# Edit review of a minibinder against Enterobacterales catalase

Target, possibly a single domain of the catalase: MEKDPSLSLYADAEGDVKGRVVAVLLNERTSAQDLVHLLQALQAQGVHSKLLYSRMGEVIADDGSPLPIAGTFAGSPSLTVDAVVVPGGDLSALSQSGDARYYLLEAYKHLKPILLAGDARQLTSVLQVPAQGEEGVIVTNALDTPAADTLLALMTAHRVWSRSPKIAAIPA

Starting minibinder, 68 residues: GYSYFPLKEDGKAYVFVIDLETGIIINNKEVAEGSLVFRDPDNVIWAYDKKTDELTKIFDKEEYEKYR

Folding the sequences together gives this model.
């Protein structure tokens, strides 16, 4: 049963995002610049970020930095996070990952904000949304501070309620 | 425990601290570009700026206990 949008509006449309969690779906050679902008913006607002990958271990960012992996896509499902971000990087493995595709589709169906940066824009086809994005699906060339701020603003509403009619039309 | 990882952005350098139990980023600091970032035997994270001979503490166990 879908959540009643009117109750969400009464609760707190301008609510504090502190304590919310963003899943970051890492790819090979993830953009270090995208991550710096994202992680700083999230931490400044008290929003937590989890770096997820298809397997445990580490992923090397495009600046050569080893990134720690907090969990796998399957082990840290989108149910446990409030928004999903895919930074720029080499999408060849991520775009073919069934676990990653399922993660994004599940987050979308649960009305969660999604941000796709750089080559991650190709994942709009997985979500069946326009290539330039839509409300709640931010598509950007680079994950800069304005893009991160847009994501944070979407999170204050808890969910992307305008998406509800579209979800009802999607086959199970 | 906790660990760290560096990242670079537009000629700046940063050190992020991650809680290994939760995977959450719990601290970040800008450091001088080219700094050597390391962990000492007491698990204190430092950044050393070779140009100024300046040593900056990034994070330690006392700070971690306050976070937990």
């Amino acid at each position: 049963m879908e959540k009643d949008p009117s109750l969400s509006l009464y609760a707190d449309a301008e609510g504090d995002v502190k304590g919310r969690v963003v899943a970051v779906l890492l790819n090979e050679r993830t953009s270090a610049q995208d991550l710096v902008h994202l992680l700083q913006a999230l931490q400044a607002q008290g929003v937590h970020s989890k770096l997820l990958y298809s397997r445990m271990g580490e992923v090397i960012a495009d600046d050569g930095s080893p990134l720690p992996i907090a969990g796998t896509f399957a082990g840290s499902p989108s149910l446990t996070v409030d928004a999903v971000v895919v930074p720029g990087g080499d999408l060849s493995a991520l775009s073919q990952s069934g676990d990653a595709r399922y993660y994004l589709l599940e987050a979308y169906k649960h009305l969660k904000p999604i941000l796709l940066a750089g080559d991650a824009r190709q994942l709009t086809s997985v979500l069946q949304v326009p290539a330039q994005g839509e409300e709640g699906v931010i598509v950007t060339n680079a994950l800069d501070t304005p893009a991160a701020d847009t994501l944070l603003a979407l999170m204050t509403a808890h969910r992307v309620w305008s998406r509800s009619p579209k979800i009802a039309a999607i086959p199970a | 425990g906790y660990s760290y990882f560096p990242l670079k952005e537009d000629g700046k350098a940063y050190v992020f601290v991650i809680d290994l139990e939760t995977g959450i980023i719990i601290n970040n600091k800008e450091v001088a570009e080219g700094s050597l970032v390391f962990r000492d035997p007491d698990n204190v994270i430092w950044a050393y700026d070779k140009k100024t001979d300046e040593l900056t503490k990034i994070f330690d166990k006392e700070e971690y206990e306050k976070y937990r």

The site combined a target helix bearing A32, L35, V36, L39, Q40 and Q43, a strand running from H48 to L51, and the stretch from D63 to P68. The binder met it with three strands: F5 and L7 on the first, Y14, F16 and I18 on the second, and I24 to N28 on the third.

All structures and changes in binding were computed, not measured. Each candidate was compared with the template, the best design up to that point.

## D10→N and I25→V

These edits left predicted affinity about the same. The binder's loop residue 10 traded a hydrogen bond to the target's Q33 for a glancing contact. On the third strand, the smaller valine left the target's L39 but paired backbone to backbone with S49. Gains and losses may have cancelled, and the template was unchanged.

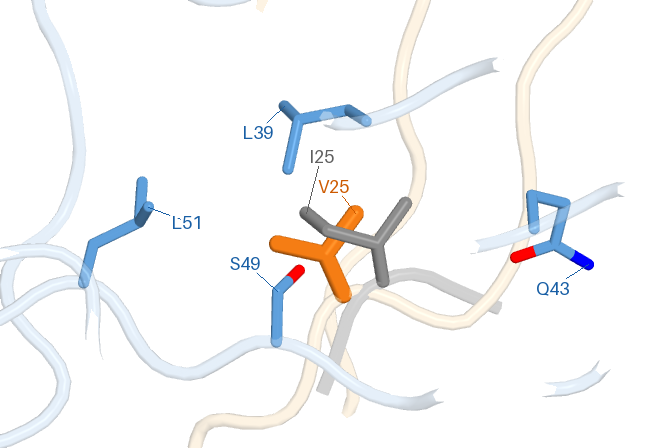
I25→V is shown near the target's L39, Q43, S49 and L51, with the old side chain gray, the new one orange and target residues blue. Only one of the repeated predictions is pictured each time, with dashes for its possible hydrogen bonds; the description keeps to bonds found in a majority of the models.

## E9→F, I18→Q and T22→S

Predicted affinity fell sharply, and the candidate, which had no reliable placement, was dropped. E9 had hydrogen-bonded to the target's H37, I18 had rested on P68, and T22 had only grazed K50 and A70. A polar glutamine may suit the proline ring poorly, but no edit was isolated.

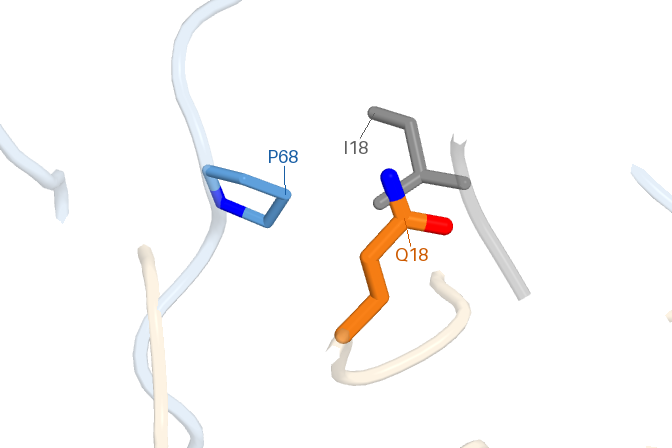
I18→Q is shown beside the target's P68, with the variant laid onto the template's pose.

## F5→R, I26→M and N27→L

This set was predicted to weaken binding greatly and was discarded. The binder could not be placed with confidence. F5 had covered the target's nonpolar L39, L67 and P68, an unlikely home for arginine's charge, while I26 and N27 had lain by Q43.

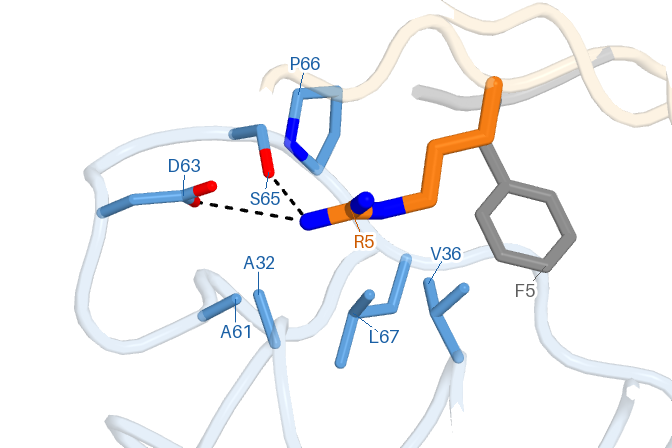
F5→R is shown with the target's V36, D63, S65 and L67.

## F5→L and K8→R

Predicted affinity was far lower, so the template stayed. The modelled complex was too uncertain to read. K8 had bonded through its backbone to the target's D63, which arginine could also do. Leucine kept position 5 nonpolar but may have lacked the ring's breadth.

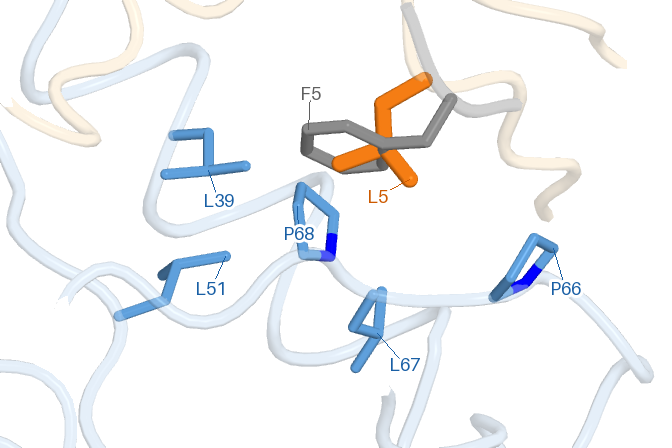
F5→L is shown among the target's L39, L51, L67 and P68.

## K8→R, T22→E and I24→L

Predicted affinity rose greatly, and this candidate became the template. R8 kept the backbone bond to the target's D63 and also lay against that acidic residue. Where I24 had touched only the target's H48, leucine reached V21 and K50 too. E22 merely brushed K50.

The binder's E9 also gained a hydrogen bond to the target's Q33, and I26 settled against H48. Broader packing around H48 and better charge complementarity are both plausible reasons.

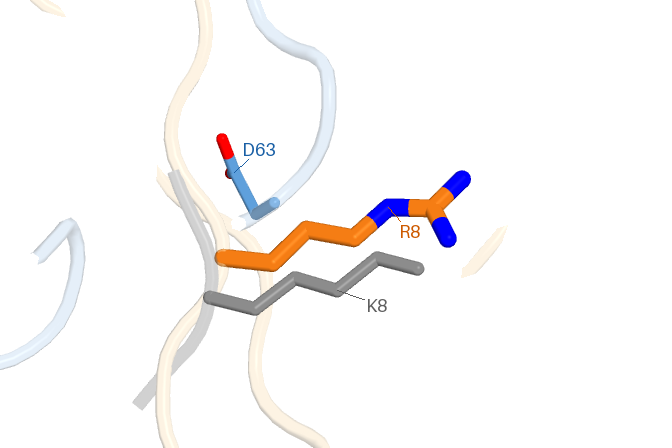
K8→R is shown beside the target's D63.

## F5→L, L7→W and I26→G

Together these were predicted to weaken binding severely, and none was kept. The binder adopted a different pose. L5 held the target's L67 but lost P68. L7 had nestled among the target's A32, L35, V36 and L67, whereas tryptophan lay on Q33 and V36, perhaps too bulky for that recess. G26 bonded to the target's Q43 but had no side chain to cover H48.

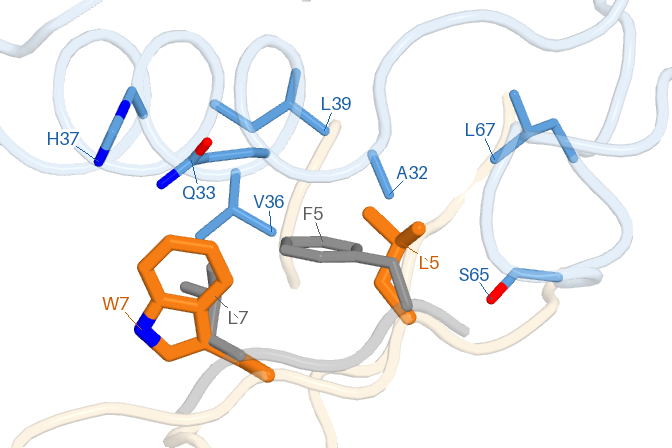
L7→W and F5→L are shown near the target's Q33, V36 and L67, with the old binder laid onto the new pose.

## F5→S and G23→L

Predicted affinity dropped steeply, and the pair was rejected. No dependable pose emerged. Serine removed the ring that had covered the target's L67 and P68, while leucine added bulk where G23 had skimmed S49, K50 and A70. Either could have disturbed the fit.

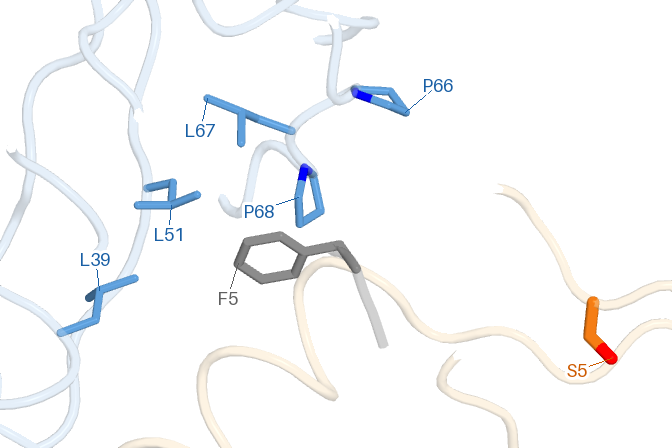
F5→S is shown by the target's L51, L67 and P68, with the variant laid onto the template's pose.

## R8→K and I26→T

The candidate's predicted affinity was much lower, and it was set aside. K8 still met the target's D63 as arginine had, and T26 still touched H48. The binder's helix residue Y67 lost its contact with the target's H48, but the contacts otherwise do little to explain so large a fall.

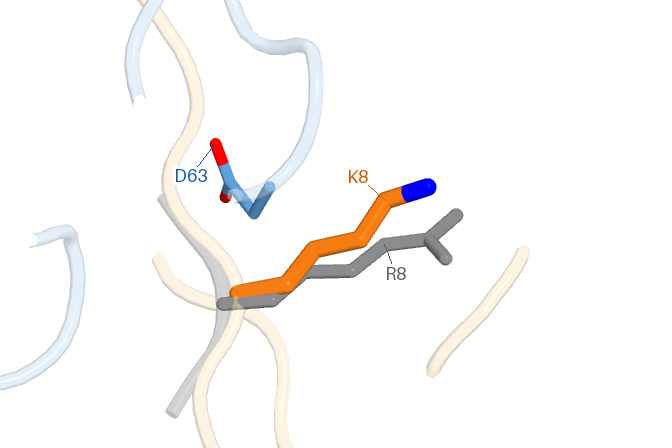
R8→K is shown beside the target's D63.

## Y14→L and N28→D

These edits were predicted to weaken binding substantially and were not retained. The binder's position became uncertain. Y14 had spanned V36 and Q40 on the target helix, and N28 had lain lightly by L39, Q40 and Q43. Losing the ring or placing a charge near L39 could account for the result.

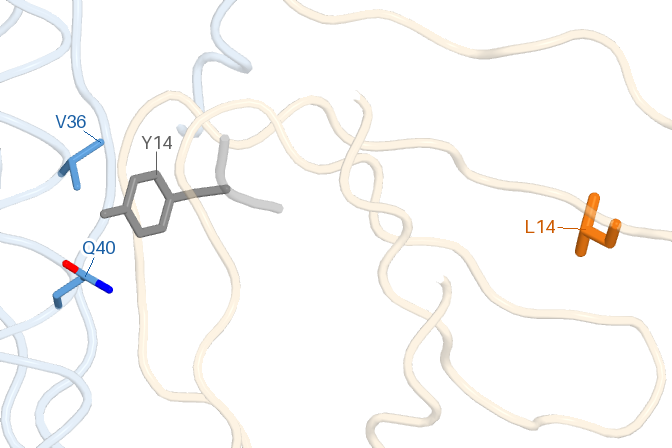
Y14→L is shown by the target's V36 and Q40, with the variant laid onto the template's pose.

## D10→N and I25→V, on the newer template

This time predicted affinity rose, and both edits were carried forward. N10 grazed the target's Q33, where D10 had had no steady contact. V25 gave up the target's L39 but kept L51 and the backbone bond to S49, and now rested against S49 as well.

The binder's F5 reached the target's L51 and N28 bonded to Q40, although E9 lost its bond to Q33. Valine may have let the strands sit closer. The pair had earlier been neutral, so its effect evidently depended on its surroundings.

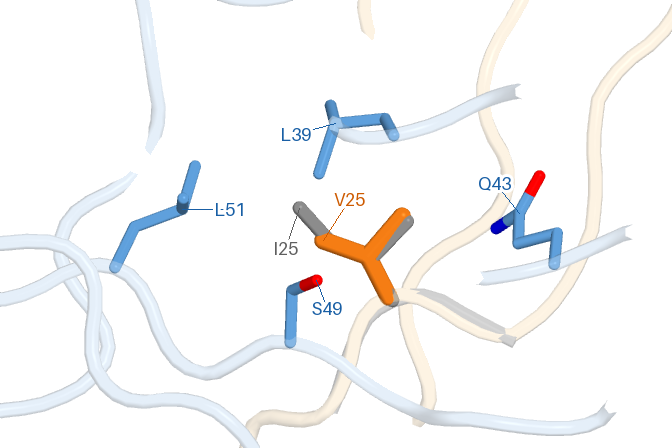
I25→V is shown near the target's L39, Q43, S49 and L51.

## P6→E and E9→A

The pair was predicted to strengthen binding and entered the template. P6 had only skirted the target's S65 to L67, whereas E6 made a backbone hydrogen bond to S65. Unlike proline, glutamate has a backbone NH and fits readily into a strand, which may have helped.

A9 still touched the target's Q33 but gave up V36 and the bond to H37. The binder's I26 regained its backbone bond to the target's Q43, while N28 lost bonds to Q40 and Q43.

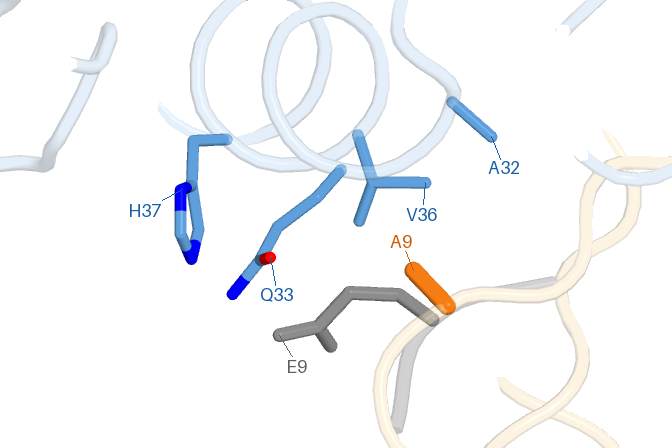
E9→A is shown near the target's A32, Q33, V36 and H37.

## E6→Y, L7→R and Y14→V

Predicted affinity fell a long way, and the template stood. In a shifted pose, Y6 lost the target's S65, R7 left the nonpolar recess to bond with the backbone of P66, and V14 kept Q40 but not V36. The binder's F5 also lost the target's L51 and L67, and R8 its bond to D63, suggesting that the first strand had slipped.

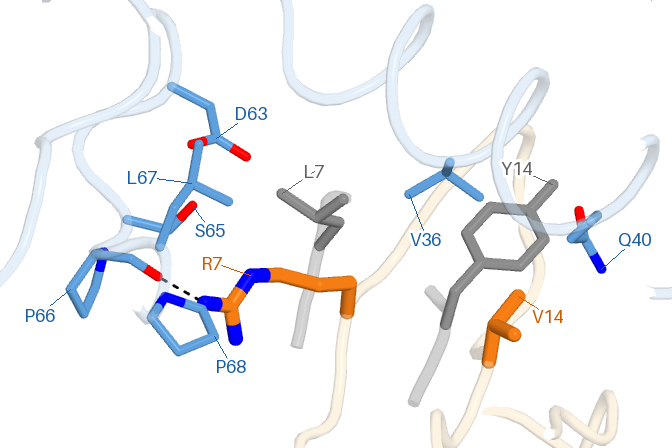
L7→R and Y14→V are shown with the target's V36, Q40, P66 and L67.

## F5→A and Y14→E

Predicted affinity was far lower for this candidate, which was abandoned. It had no credible pose. The edits removed the rings covering the target's L51, L67 and P68 on one side and V36 and Q40 on the other, probably sacrificing much buried surface.

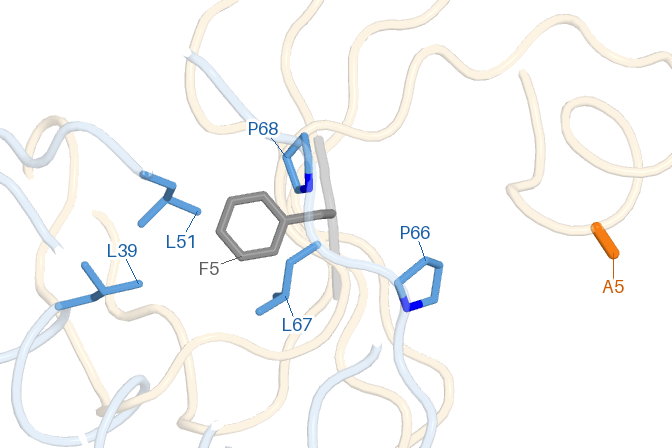
F5→A is shown by the target's L51, L67 and P68, with the variant laid onto the template's pose.

## L7→E and R8→Y

These were predicted to weaken binding markedly, and neither was adopted. E7 left the nonpolar recess and bonded to the target's S65, but sat near the like charge of D63. Y8 kept the backbone bond to D63 without arginine's side-chain contact or positive charge. The binder's N28 gained contact with the target's Q40, apparently too little to offset lost packing and likely repulsion.

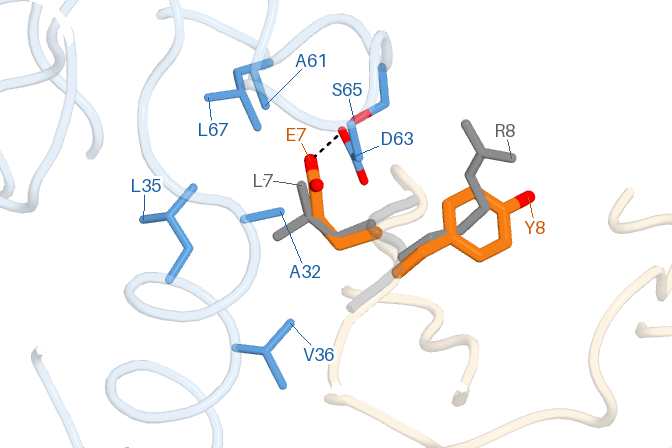
L7→E and R8→Y are shown with the target's L35, V36, D63 and S65.

## A9→L, L24→N and I26→H

Predicted affinity fell heavily, leaving the template in place. L9 extended from the target's Q33 to V36 and H37. However, N24 lost the target's V21 and K50, and H26 lost H48 and the bond to Q43. The binder's V25 came away from the target's S49, and Y14 from Q40. New contacts from the binder's S3, F16 and L20 seemingly could not replace the third strand's grip.

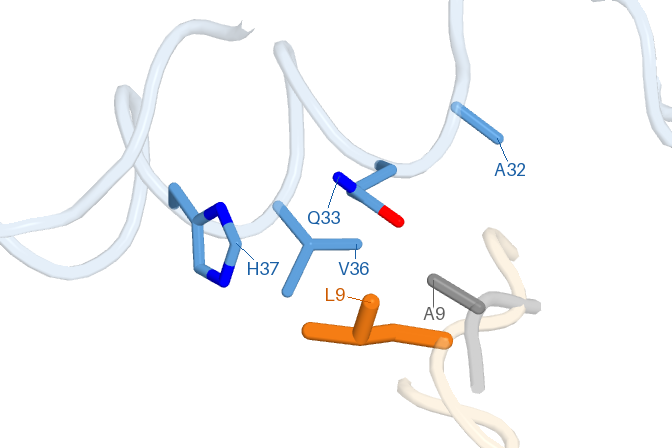
A9→L is shown near the target's Q33, V36 and H37.

## A9→H and G23→N

Predicted affinity was lower, and the edits were left behind. H9 touched the target's Q33 just as alanine had, and N23 pressed against A70. The binder's V25 no longer rested against the target's S49, and I26 lost its bond to Q43. A side chain at position 23 may have nudged the third strand outward.

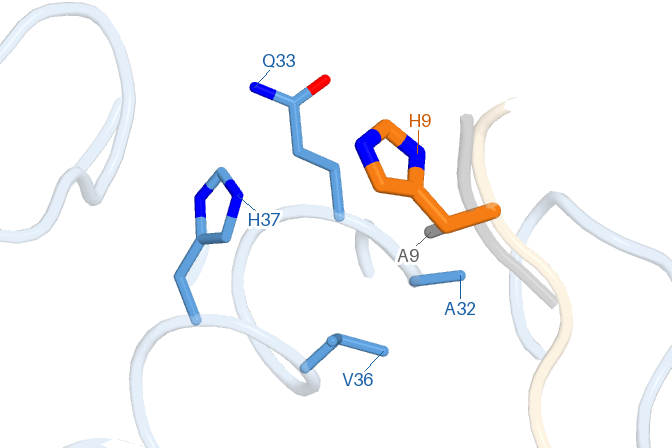
A9→H is shown near the target's Q33, V36 and H37.

## I26→L and N28→L

The two leucines were predicted to weaken binding and were not kept. L28 lay against the target's L39 and Q40 and took over the backbone bond to Q43, but L26 only grazed H48. The binder's Y14 lost the target's Q40, and V25 its close fit against S49. Isoleucine's branched shape, well suited to strands, may have mattered at position 26.

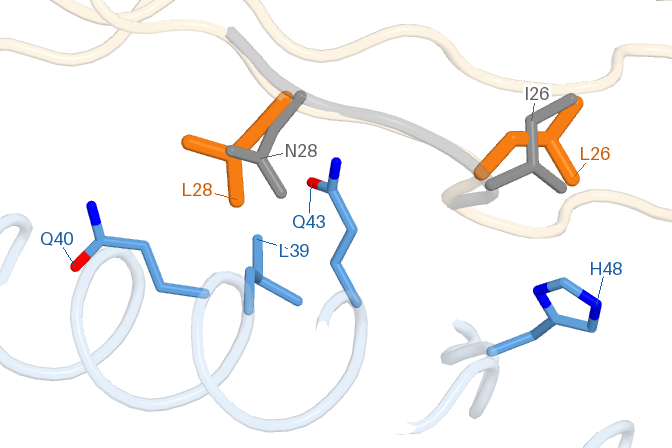
N28→L and I26→L are shown with the target's L39, Q40, Q43 and H48.

## The resulting design

The best design carried P6→E, K8→R, E9→A, D10→N, T22→E, I24→L and I25→V. Its interface was modelled with confidence, and its predicted affinity was far higher than that of the start.

Final sequence: GYSYFELRANGKAYVFVIDLEEGLVINNKEVAEGSLVFRDPDNVIWAYDKKTDELTKIFDKEEYEKYR

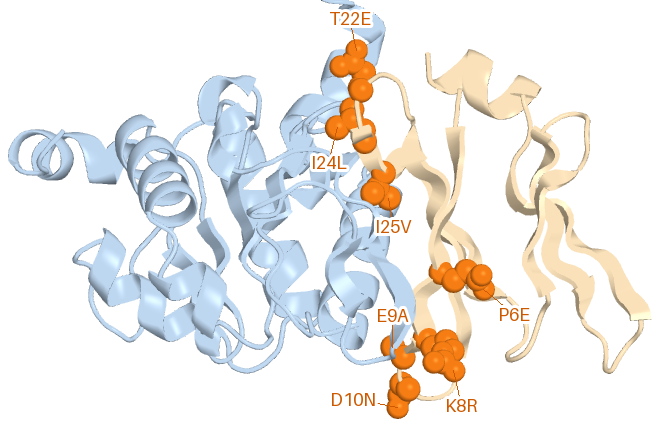
The final complex is shown with the target pale blue, the binder pale orange and side chains that differ from the start as orange spheres.

## What this target wants

The predictions favored a nonpolar centre: the binder's F5 over the target's L51, L67 and P68, and L7 among A32, L35, V36 and L67. The binder's aromatic Y14 and F16 covered the target helix around V36, and I18 covered P68. Every candidate that replaced F5, L7 or Y14 had much lower predicted affinity, though each carried other edits too.

At the edges, the predictions favored backbone hydrogen bonds from the binder's E6, R8, V25 and I26 to the target's S65, D63, S49 and Q43, respectively. The preferred binder side chains were arginine at 8 beside the target's D63, leucine at 24 and isoleucine at 26 around its H48, and small residues at 9 and 23.

They argued against shrinking the binder's rings at 5 and 14, putting charge or bulk at 7, and making 24 or 26 polar. Extra contacts tended not to raise predicted affinity when they came at the cost of the third strand's fit against the target's S49.